# Side-chain swaps in a minibinder for a YbgC/YbaW family acyl-CoA thioester hydrolase

Target sequence: MSVYYHKFEVRWNDLDANRHLANSSYVQYCAQTRMAFMTKHKMGLRELNRWGIGPVILHEKYSFFKEIYMGQEVFVSLEIDGFAEDGSIYQFLHKFYLPDGTHCATAEAFGVWIDMMLRKSTTPPDDIVEVMNQFKTADTKIFTREDIKALPFRAENIDPKVFEEKKWTKINLRP

Starting binder sequence: SSLADDLLGFDPDTLLYFQLQEVKPYLIAQGKSKEEIREILSSIGSQYEDQEAAKEIVDELLS

Folding the sequences together gives this model.
Amino acid sequence: MSVYYHKFEVRWNDLDANRHLANSSYVQYCAQTRMAFMTKHKMGLRELNRWGIGPVILHEKYSFFKEIYMGQEVFVSLEIDGFAEDGSIYQFLHKFYLPDGTHCATAEAFGVWIDMMLRKSTTPPDDIVEVMNQFKTADTKIFTREDIKALPFRAENIDPKVFEEKKWTKINLRP
Amino acid sequence: SSLADDLLGFDPDTLLYFQLQEVKPYLIAQGKSKEEIREILSSIGSQYEDQEAAKEIVDELLS
């Protein structure tokens, strides 16, 4: 069972105003790790363009345990946490480690494959499914249709009149 | 139909935006210039039916 790791050196432009790794940088490090992994396994931009598909992340969840500072080396893992029976949905698990093994953060990234011409979800080529199966574990979840229907990842539009029906009383801040 | 079809509410422009957003950090990490990144993202977006929207999305990501 293989776990993919990608090494980063934290630079000042990755930091927030408090001199810690910015939340936006965690997102960017995970995206870089996913693309590097895909490129290494012959599912990079060239292959994706040839297949006419692209990955789209629809849901991410971050848990933070230790702050990361400038000058630290950070290793970001990639594991297959789940995928749909037909391969159309995938979930990556990323963990952020310092070189001494300190676990600083965990990220879950939930994505789909999109047909770039039709702009609809699609099943990926067998090449992708084979890589996903190579990196799954005993803990990897295989999503059934019922599992997917239970996911809370759907939009619920609201009547925009709730934004116009303000009952706010303008507070008089002067006696 | 795919199992991903059960995930409702996907807007095509938003899907292109998220697709390009997935790619952009990797290109930056490879040391590509802003101009090179624009060319690559535009090439990916060239398959999108609405080319005006694709250009606007690339412009937004690089702004």

Nothing here is measured in a lab: every structure and every outcome is a computed prediction.

## Round 1: Pro25→Phe

Problem: Pro25, in the binder's second helix, rests against the target's helical residues Gln28, Ala31 and Gln32. If it becomes phenylalanine, what happens to predicted binding?

Solution: Predicted binding decreases sharply, so the starting design remains the running best. The variant cannot be placed reliably on the target, leaving no contacts to interpret. A large ring may not fit where compact proline sits.

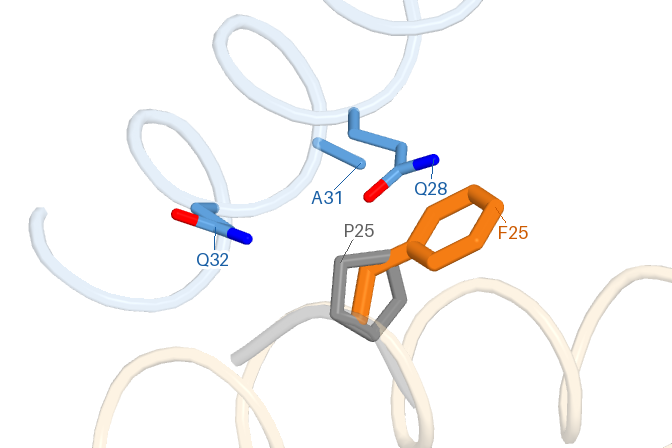
Pro25→Phe beside target Gln28, Ala31 and Gln32, with the old side chain gray, the new one orange and target residues blue. Only one of the repeated predictions is pictured each time, with dashes for its possible hydrogen bonds; some don't hold up in repeat predictions, and the text doesn't count them.

## Round 2: Gln19→Tyr

Problem: Gln19, also in the binder's second helix, touches target Gly54 and Met116. Should Gln19→Tyr be considered a gain-of-binding swap?

Solution: Yes, the predicted gain is large, and this becomes the running best. Tyrosine keeps both contacts, adds target Ile53, Pro55 and Ile114, and hydrogen-bonds to the Ile53 backbone. Its ring probably covers this largely nonpolar strand surface better, while its hydroxyl anchors it.

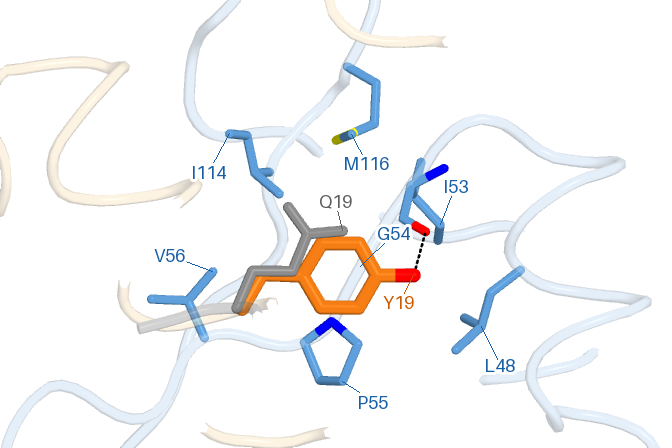
Gln19→Tyr among target Ile53, Gly54, Pro55, Ile114 and Met116.

## Round 3: Ala29→Gly

Problem: Further along the same helix, binder Ala29 leans on target Gln32. What verdict would you give Ala29→Gly?

Solution: Unfavourable; predicted binding goes down, and alanine stays. Glycine only grazes Gln32. Removing the methyl group likely costs a little packing and makes the helix less stable.

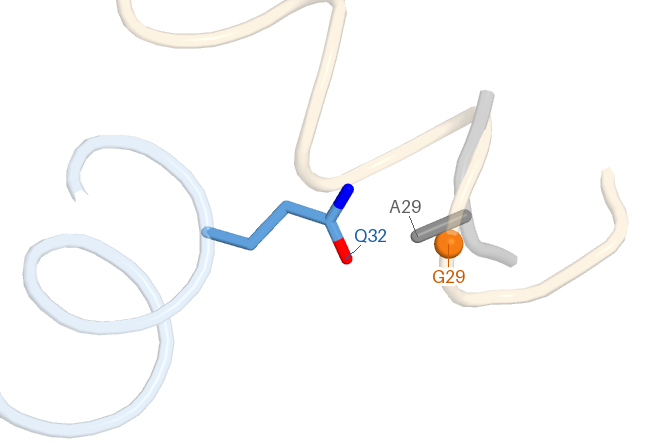
Ala29→Gly next to target Gln32.

## Round 4: Gln47→Met

Problem: Gln47, in the binder's third helix, touches target Asn49 and Met116 and hydrogen-bonds to the Asn49 backbone. What happens to predicted binding with methionine here?

Solution: It decreases greatly, and the swap is dropped. Methionine still meets Met116 but loses Asn49. Its side chain cannot donate a hydrogen bond as glutamine's amide does, which may explain the loss.

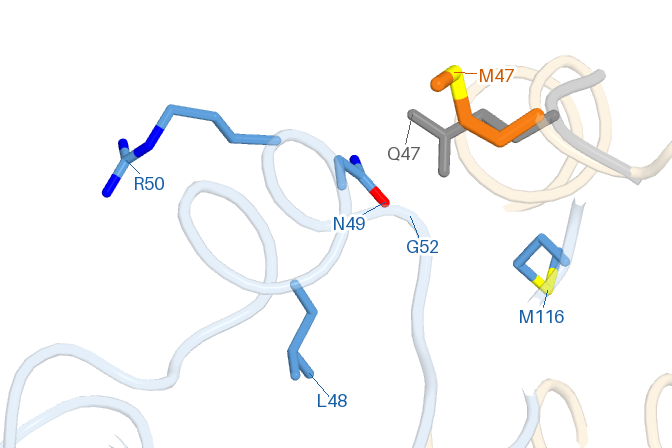
Gln47→Met near target Asn49 and Met116.

## Round 5: Leu16→Asp

Problem: Leu16, in the binder's second helix, lies against target Met116. Does Leu16→Asp count as a gain-of-binding swap?

Solution: No, the predicted loss is large, and leucine stays. No dependable arrangement of the complex emerges, so the cause is uncertain. A charged carboxylate is plausibly a poor partner for nonpolar methionine.

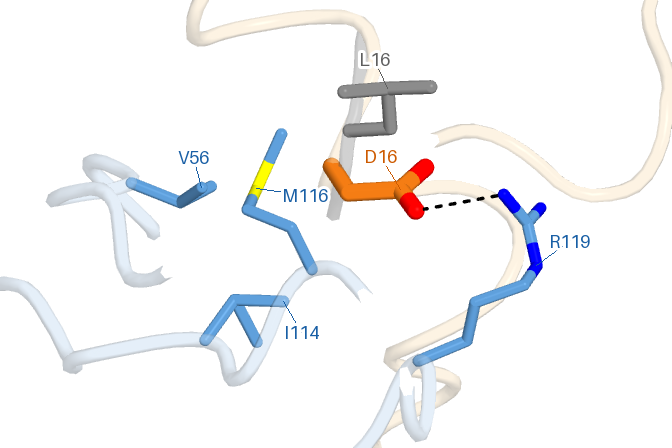
Leu16→Asp with target Val56, Ile114, Met116 and Arg119.

## Round 6: Gly45→Asp

Problem: Gly45, in the binder's third helix, just brushes target Met116. How would you judge Gly45→Asp?

Solution: Strongly unfavourable; predicted binding falls, so glycine is kept. Aspartate finds no consistent partner on the target. Elsewhere the binder gains contacts with target Ser121, but its Ala4 loses a hydrogen bond to target Ser88 and its Asp13 loses a salt bridge to target Arg119. The added bulk or charge may shift how the binder sits.

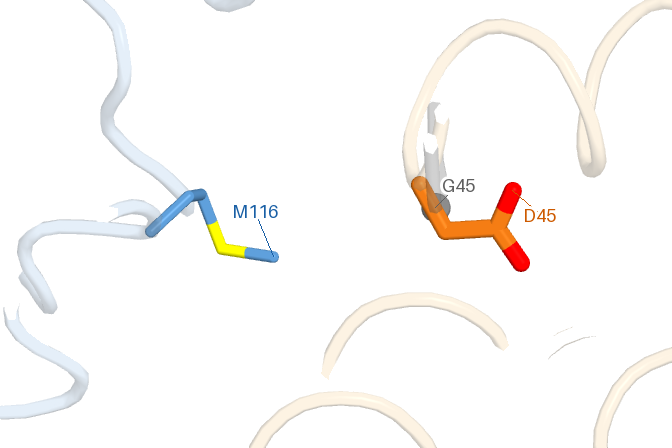
Gly45→Asp near target Met116.

## Round 7: Leu15→Phe

Problem: Leu15, in the binder's second helix, sits on the target's strand residues Val56 and Ile114. Suppose it becomes phenylalanine: how does predicted binding respond?

Solution: It decreases, and the running best stands. The ring keeps both contacts and reaches target Leu58, but binder Tyr19 loses touch with Ile114. The extra bulk may disturb its neighbour's packing.

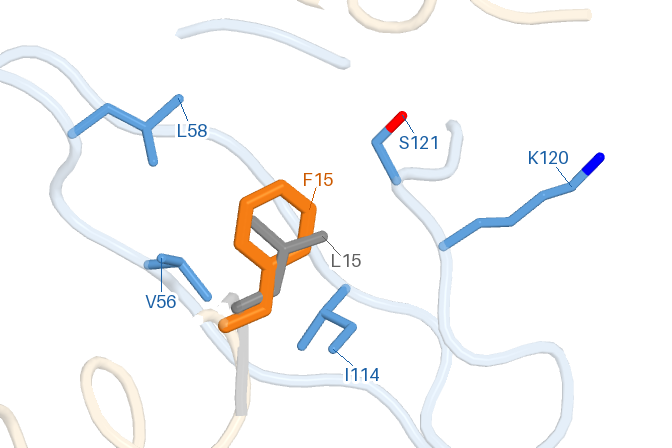
Leu15→Phe among target Val56, Leu58 and Ile114.

## Round 8: Glu22→Gln

Problem: Glu22, in the binder's second helix, forms a salt bridge with target Arg34 and touches Ala31 and Met35. Should Glu22→Gln be considered a gain?

Solution: No, predicted binding is about the same, and glutamate stays. Glutamine trades those partners for target Ile57, hydrogen-bonding to its backbone. That bond may offset the lost salt bridge, although contacts also shift elsewhere.

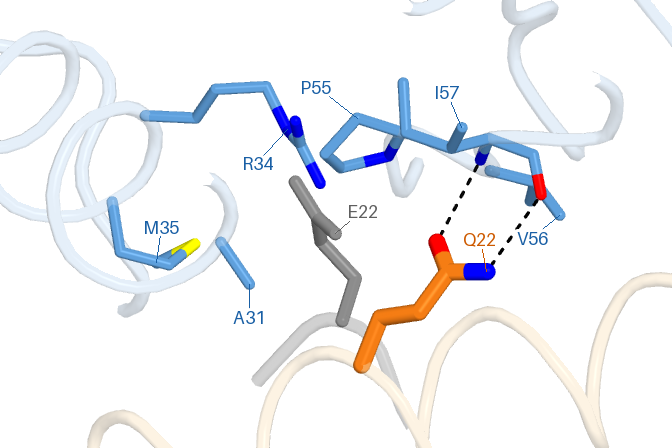
Glu22→Gln with target Ala31, Arg34, Met35 and Ile57.

## Round 9: Glu22→Tyr

Problem: Binder Glu22 therefore still pairs with target Arg34, beside Ala31 and Met35. What verdict would you give tyrosine here?

Solution: Unfavourable; predicted binding drops steeply, and the swap is discarded. Tyrosine touches target Val27, Ala31 and Ile57 and hydrogen-bonds to Glu60, while binder Tyr19 and Val23 each lose some packing. Glutamine gives up the salt bridge without penalty, so ring size is a likelier cause than lost charge.

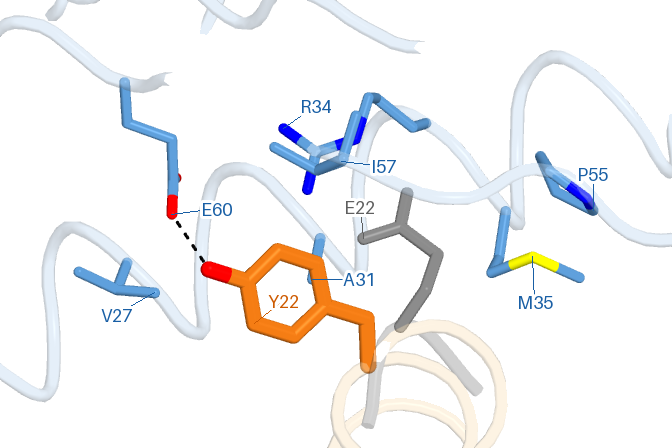
Glu22→Tyr with target Val27, Ala31, Arg34, Ile57 and Glu60.

## Round 10: Glu49→Pro

Problem: Glu49, in a binder loop, touches target Met117, forms a salt bridge with Arg119 and shares a backbone hydrogen bond with Met116. What happens to predicted binding with proline here?

Solution: It increases, and Pro49 joins Tyr19 in the running best. Proline loses both polar links but stays against Met117 and Arg119, and the binder's N-terminal region gains contacts with target Lys120, Thr123 and Phe153. Its ring may hold the loop in a shape that suits the target.

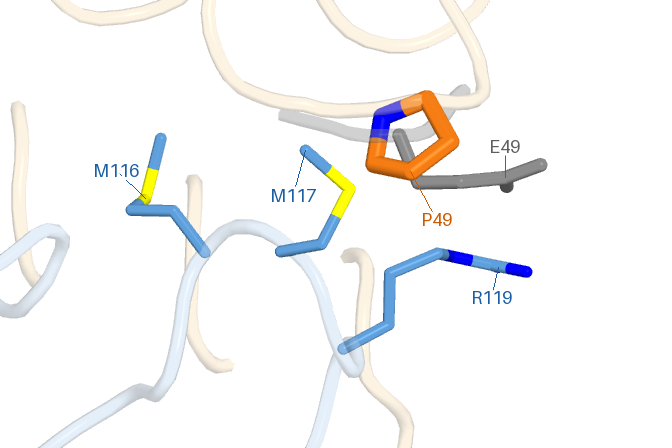
Glu49→Pro beside target Met116, Met117 and Arg119.

## Round 11: Leu15→Met

Problem: In the running best, binder Leu15 now contacts target Ile114 and Lys120. Is Leu15→Met a gain-of-binding swap?

Solution: No, it is predicted to be roughly neutral, so leucine remains. Methionine keeps both partners and adds target Val56 and Ser121, while binder Phe10 and Phe18 lose some packing. A flexible nonpolar chain seems to fit without adding a net benefit.

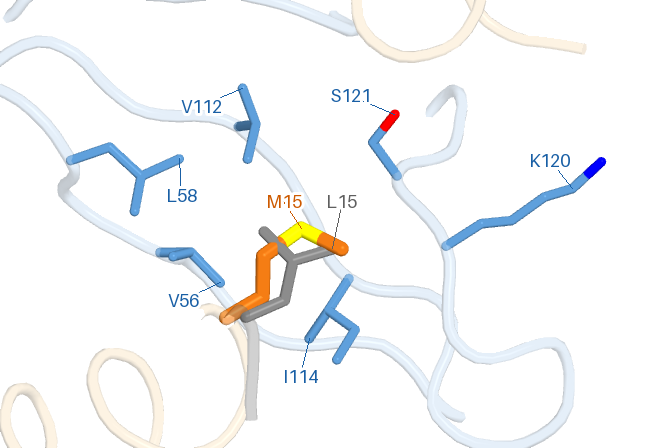
Leu15→Met among target Val56, Ile114, Lys120 and Ser121.

## Round 12: Gln47→Tyr

Problem: Binder Gln47 hydrogen-bonds to target Asn49 and rests on Met116. What is your verdict on Gln47→Tyr?

Solution: Unfavourable; predicted binding is far weaker, and glutamine stays. Tyrosine touches Asn49 but loses both the hydrogen bond and the Met116 contact. Together with the methionine result at this position, this suggests that the amide's bond matters.

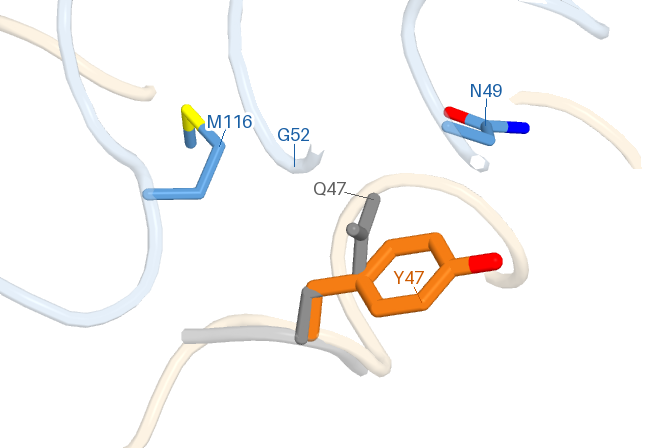
Gln47→Tyr near target Asn49, Gly52 and Met116.

## Round 13: Tyr26→Phe

Problem: Tyr26, in the binder's second helix, lies on target Met35 and Ala36 and hydrogen-bonds to Thr39. What happens to predicted binding when phenylalanine takes its place?

Solution: It stays about level, and the running best is unchanged. The ring keeps its packing without the bond to Thr39, so the hydroxyl appears to contribute little.

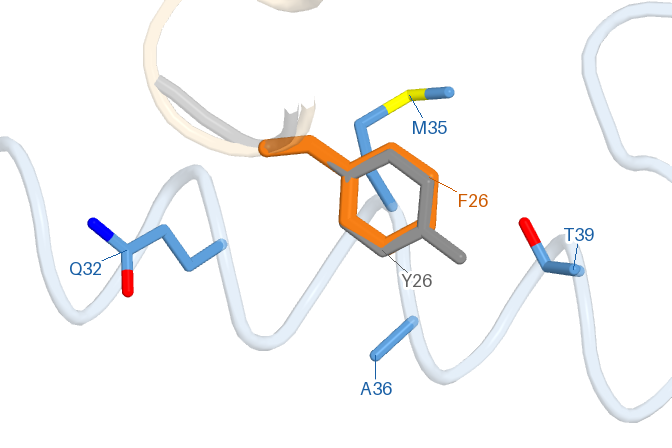
Tyr26→Phe against target Met35, Ala36 and Thr39.

## Round 14: Leu15→Tyr

Problem: Binder Leu15 still meets target Ile114 and Lys120. Should Leu15→Tyr be considered a gain?

Solution: No, it brings a large predicted loss and is not kept. Tyrosine retains only Ile114, and the binder's N-terminal region loses contacts with target Ser88, Lys120 and Thr123. Since phenylalanine also fares worse and methionine is tolerated, the site probably disfavours rigid rings.

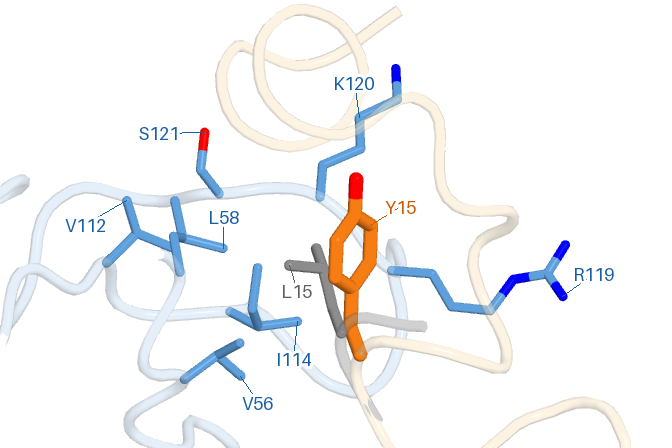
Leu15→Tyr among target Val56, Leu58, Ile114 and Lys120.

## Round 15: Leu3→Ile

Problem: Leu3, in the binder's first helix, touches target Asp86 and Ile148, and its backbone hydrogen-bonds to Asp86. How would you rate Leu3→Ile?

Solution: Neutral; predicted binding is essentially flat, and leucine is retained. Isoleucine exchanges Ile148 for target Ala84 and keeps its hold on Asp86. Similar nonpolar bulk and an intact backbone bond likely explain the tolerance.

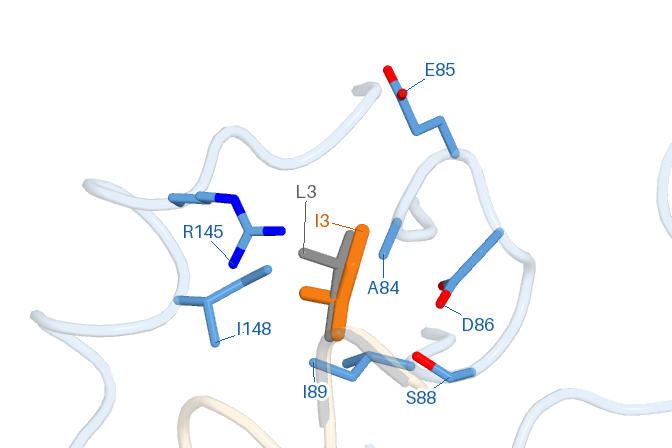
Leu3→Ile near target Ala84, Asp86 and Ile148.

## Round 16: Pro49→Asp

Problem: The binder's loop residue Pro49 nestles against target Met117 and Arg119. If aspartate is introduced, what happens to predicted binding?

Solution: It decreases, so proline stays. Aspartate keeps those contacts and restores the backbone bond to target Met116. However, binder Asp13 loses its salt bridge to Arg119, and binder Gln47 its hydrogen bond to target Asn49. Both acidic residues trail proline, suggesting that rigidity, or the absence of negative charge, outweighs that backbone bond.

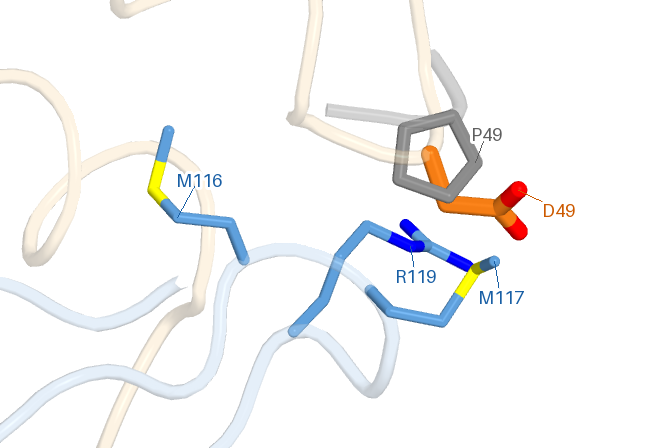
Pro49→Asp beside target Met116, Met117 and Arg119.

## Round 17: Tyr48→Leu

Problem: Tyr48, in the same binder loop, contacts target Met116 and Arg119 and hydrogen-bonds to the latter. Does Tyr48→Leu qualify as a gain?

Solution: No, predicted binding falls heavily, and tyrosine is kept. Leucine touches both residues but loses the hydrogen bond, and contacts around the binder's N-terminus rearrange. The ring, its hydroxyl or both may matter, as this swap removes them together.

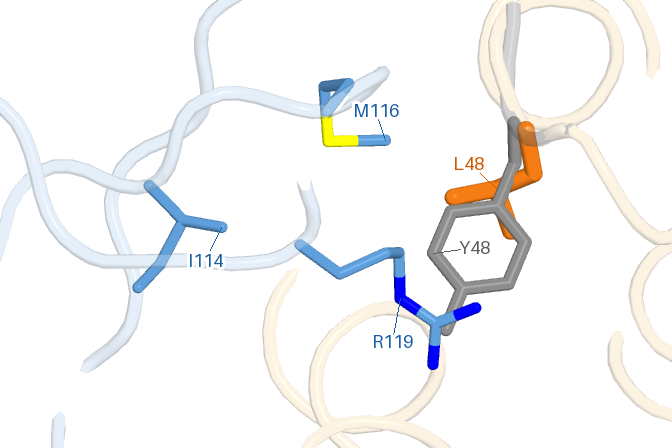
Tyr48→Leu with target Ile114, Met116 and Arg119.

## What this target wants from a binder

The best design overall carries Gln19→Tyr and Glu49→Pro. It is predicted to bind far better than the start, with a confidently modelled interface.

Final binder sequence: SSLADDLLGFDPDTLLYFYLQEVKPYLIAQGKSKEEIREILSSIGSQYPDQEAAKEIVDELLS

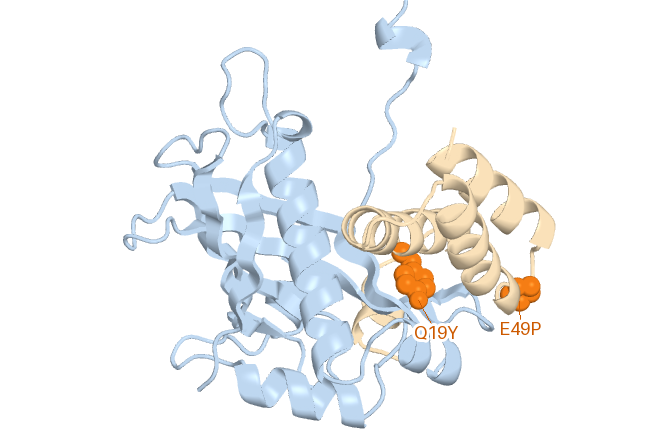
The final complex, with the target pale blue, the binder pale orange and the side chains from Gln19→Tyr and Glu49→Pro as orange spheres.

The binder's second helix carries much of the interface. There the predictions favour tyrosine at 19, spanning target Ile53, Gly54, Pro55, Ile114 and Met116, supported by leucine or methionine at 15 and leucine at 16. Facing the target's helix, they favour glutamate or glutamine at 22, compact proline at 25, tyrosine or phenylalanine at 26 and alanine at 29.

Further along the binder, they favour glutamine at 47 to hydrogen-bond with target Asn49, then tyrosine at 48 and rigid proline at 49 against the target's Met116 to Arg119 stretch. The binder's first helix adds backbone hydrogen bonds and accepts leucine or isoleucine at 3.

The predictions argue against aromatic rings at binder positions 15, 22, 25 and 47, aspartate at 16, 45 and 49, glycine at 29, and nonpolar replacements that remove the hydrogen bonds at 47 and 48.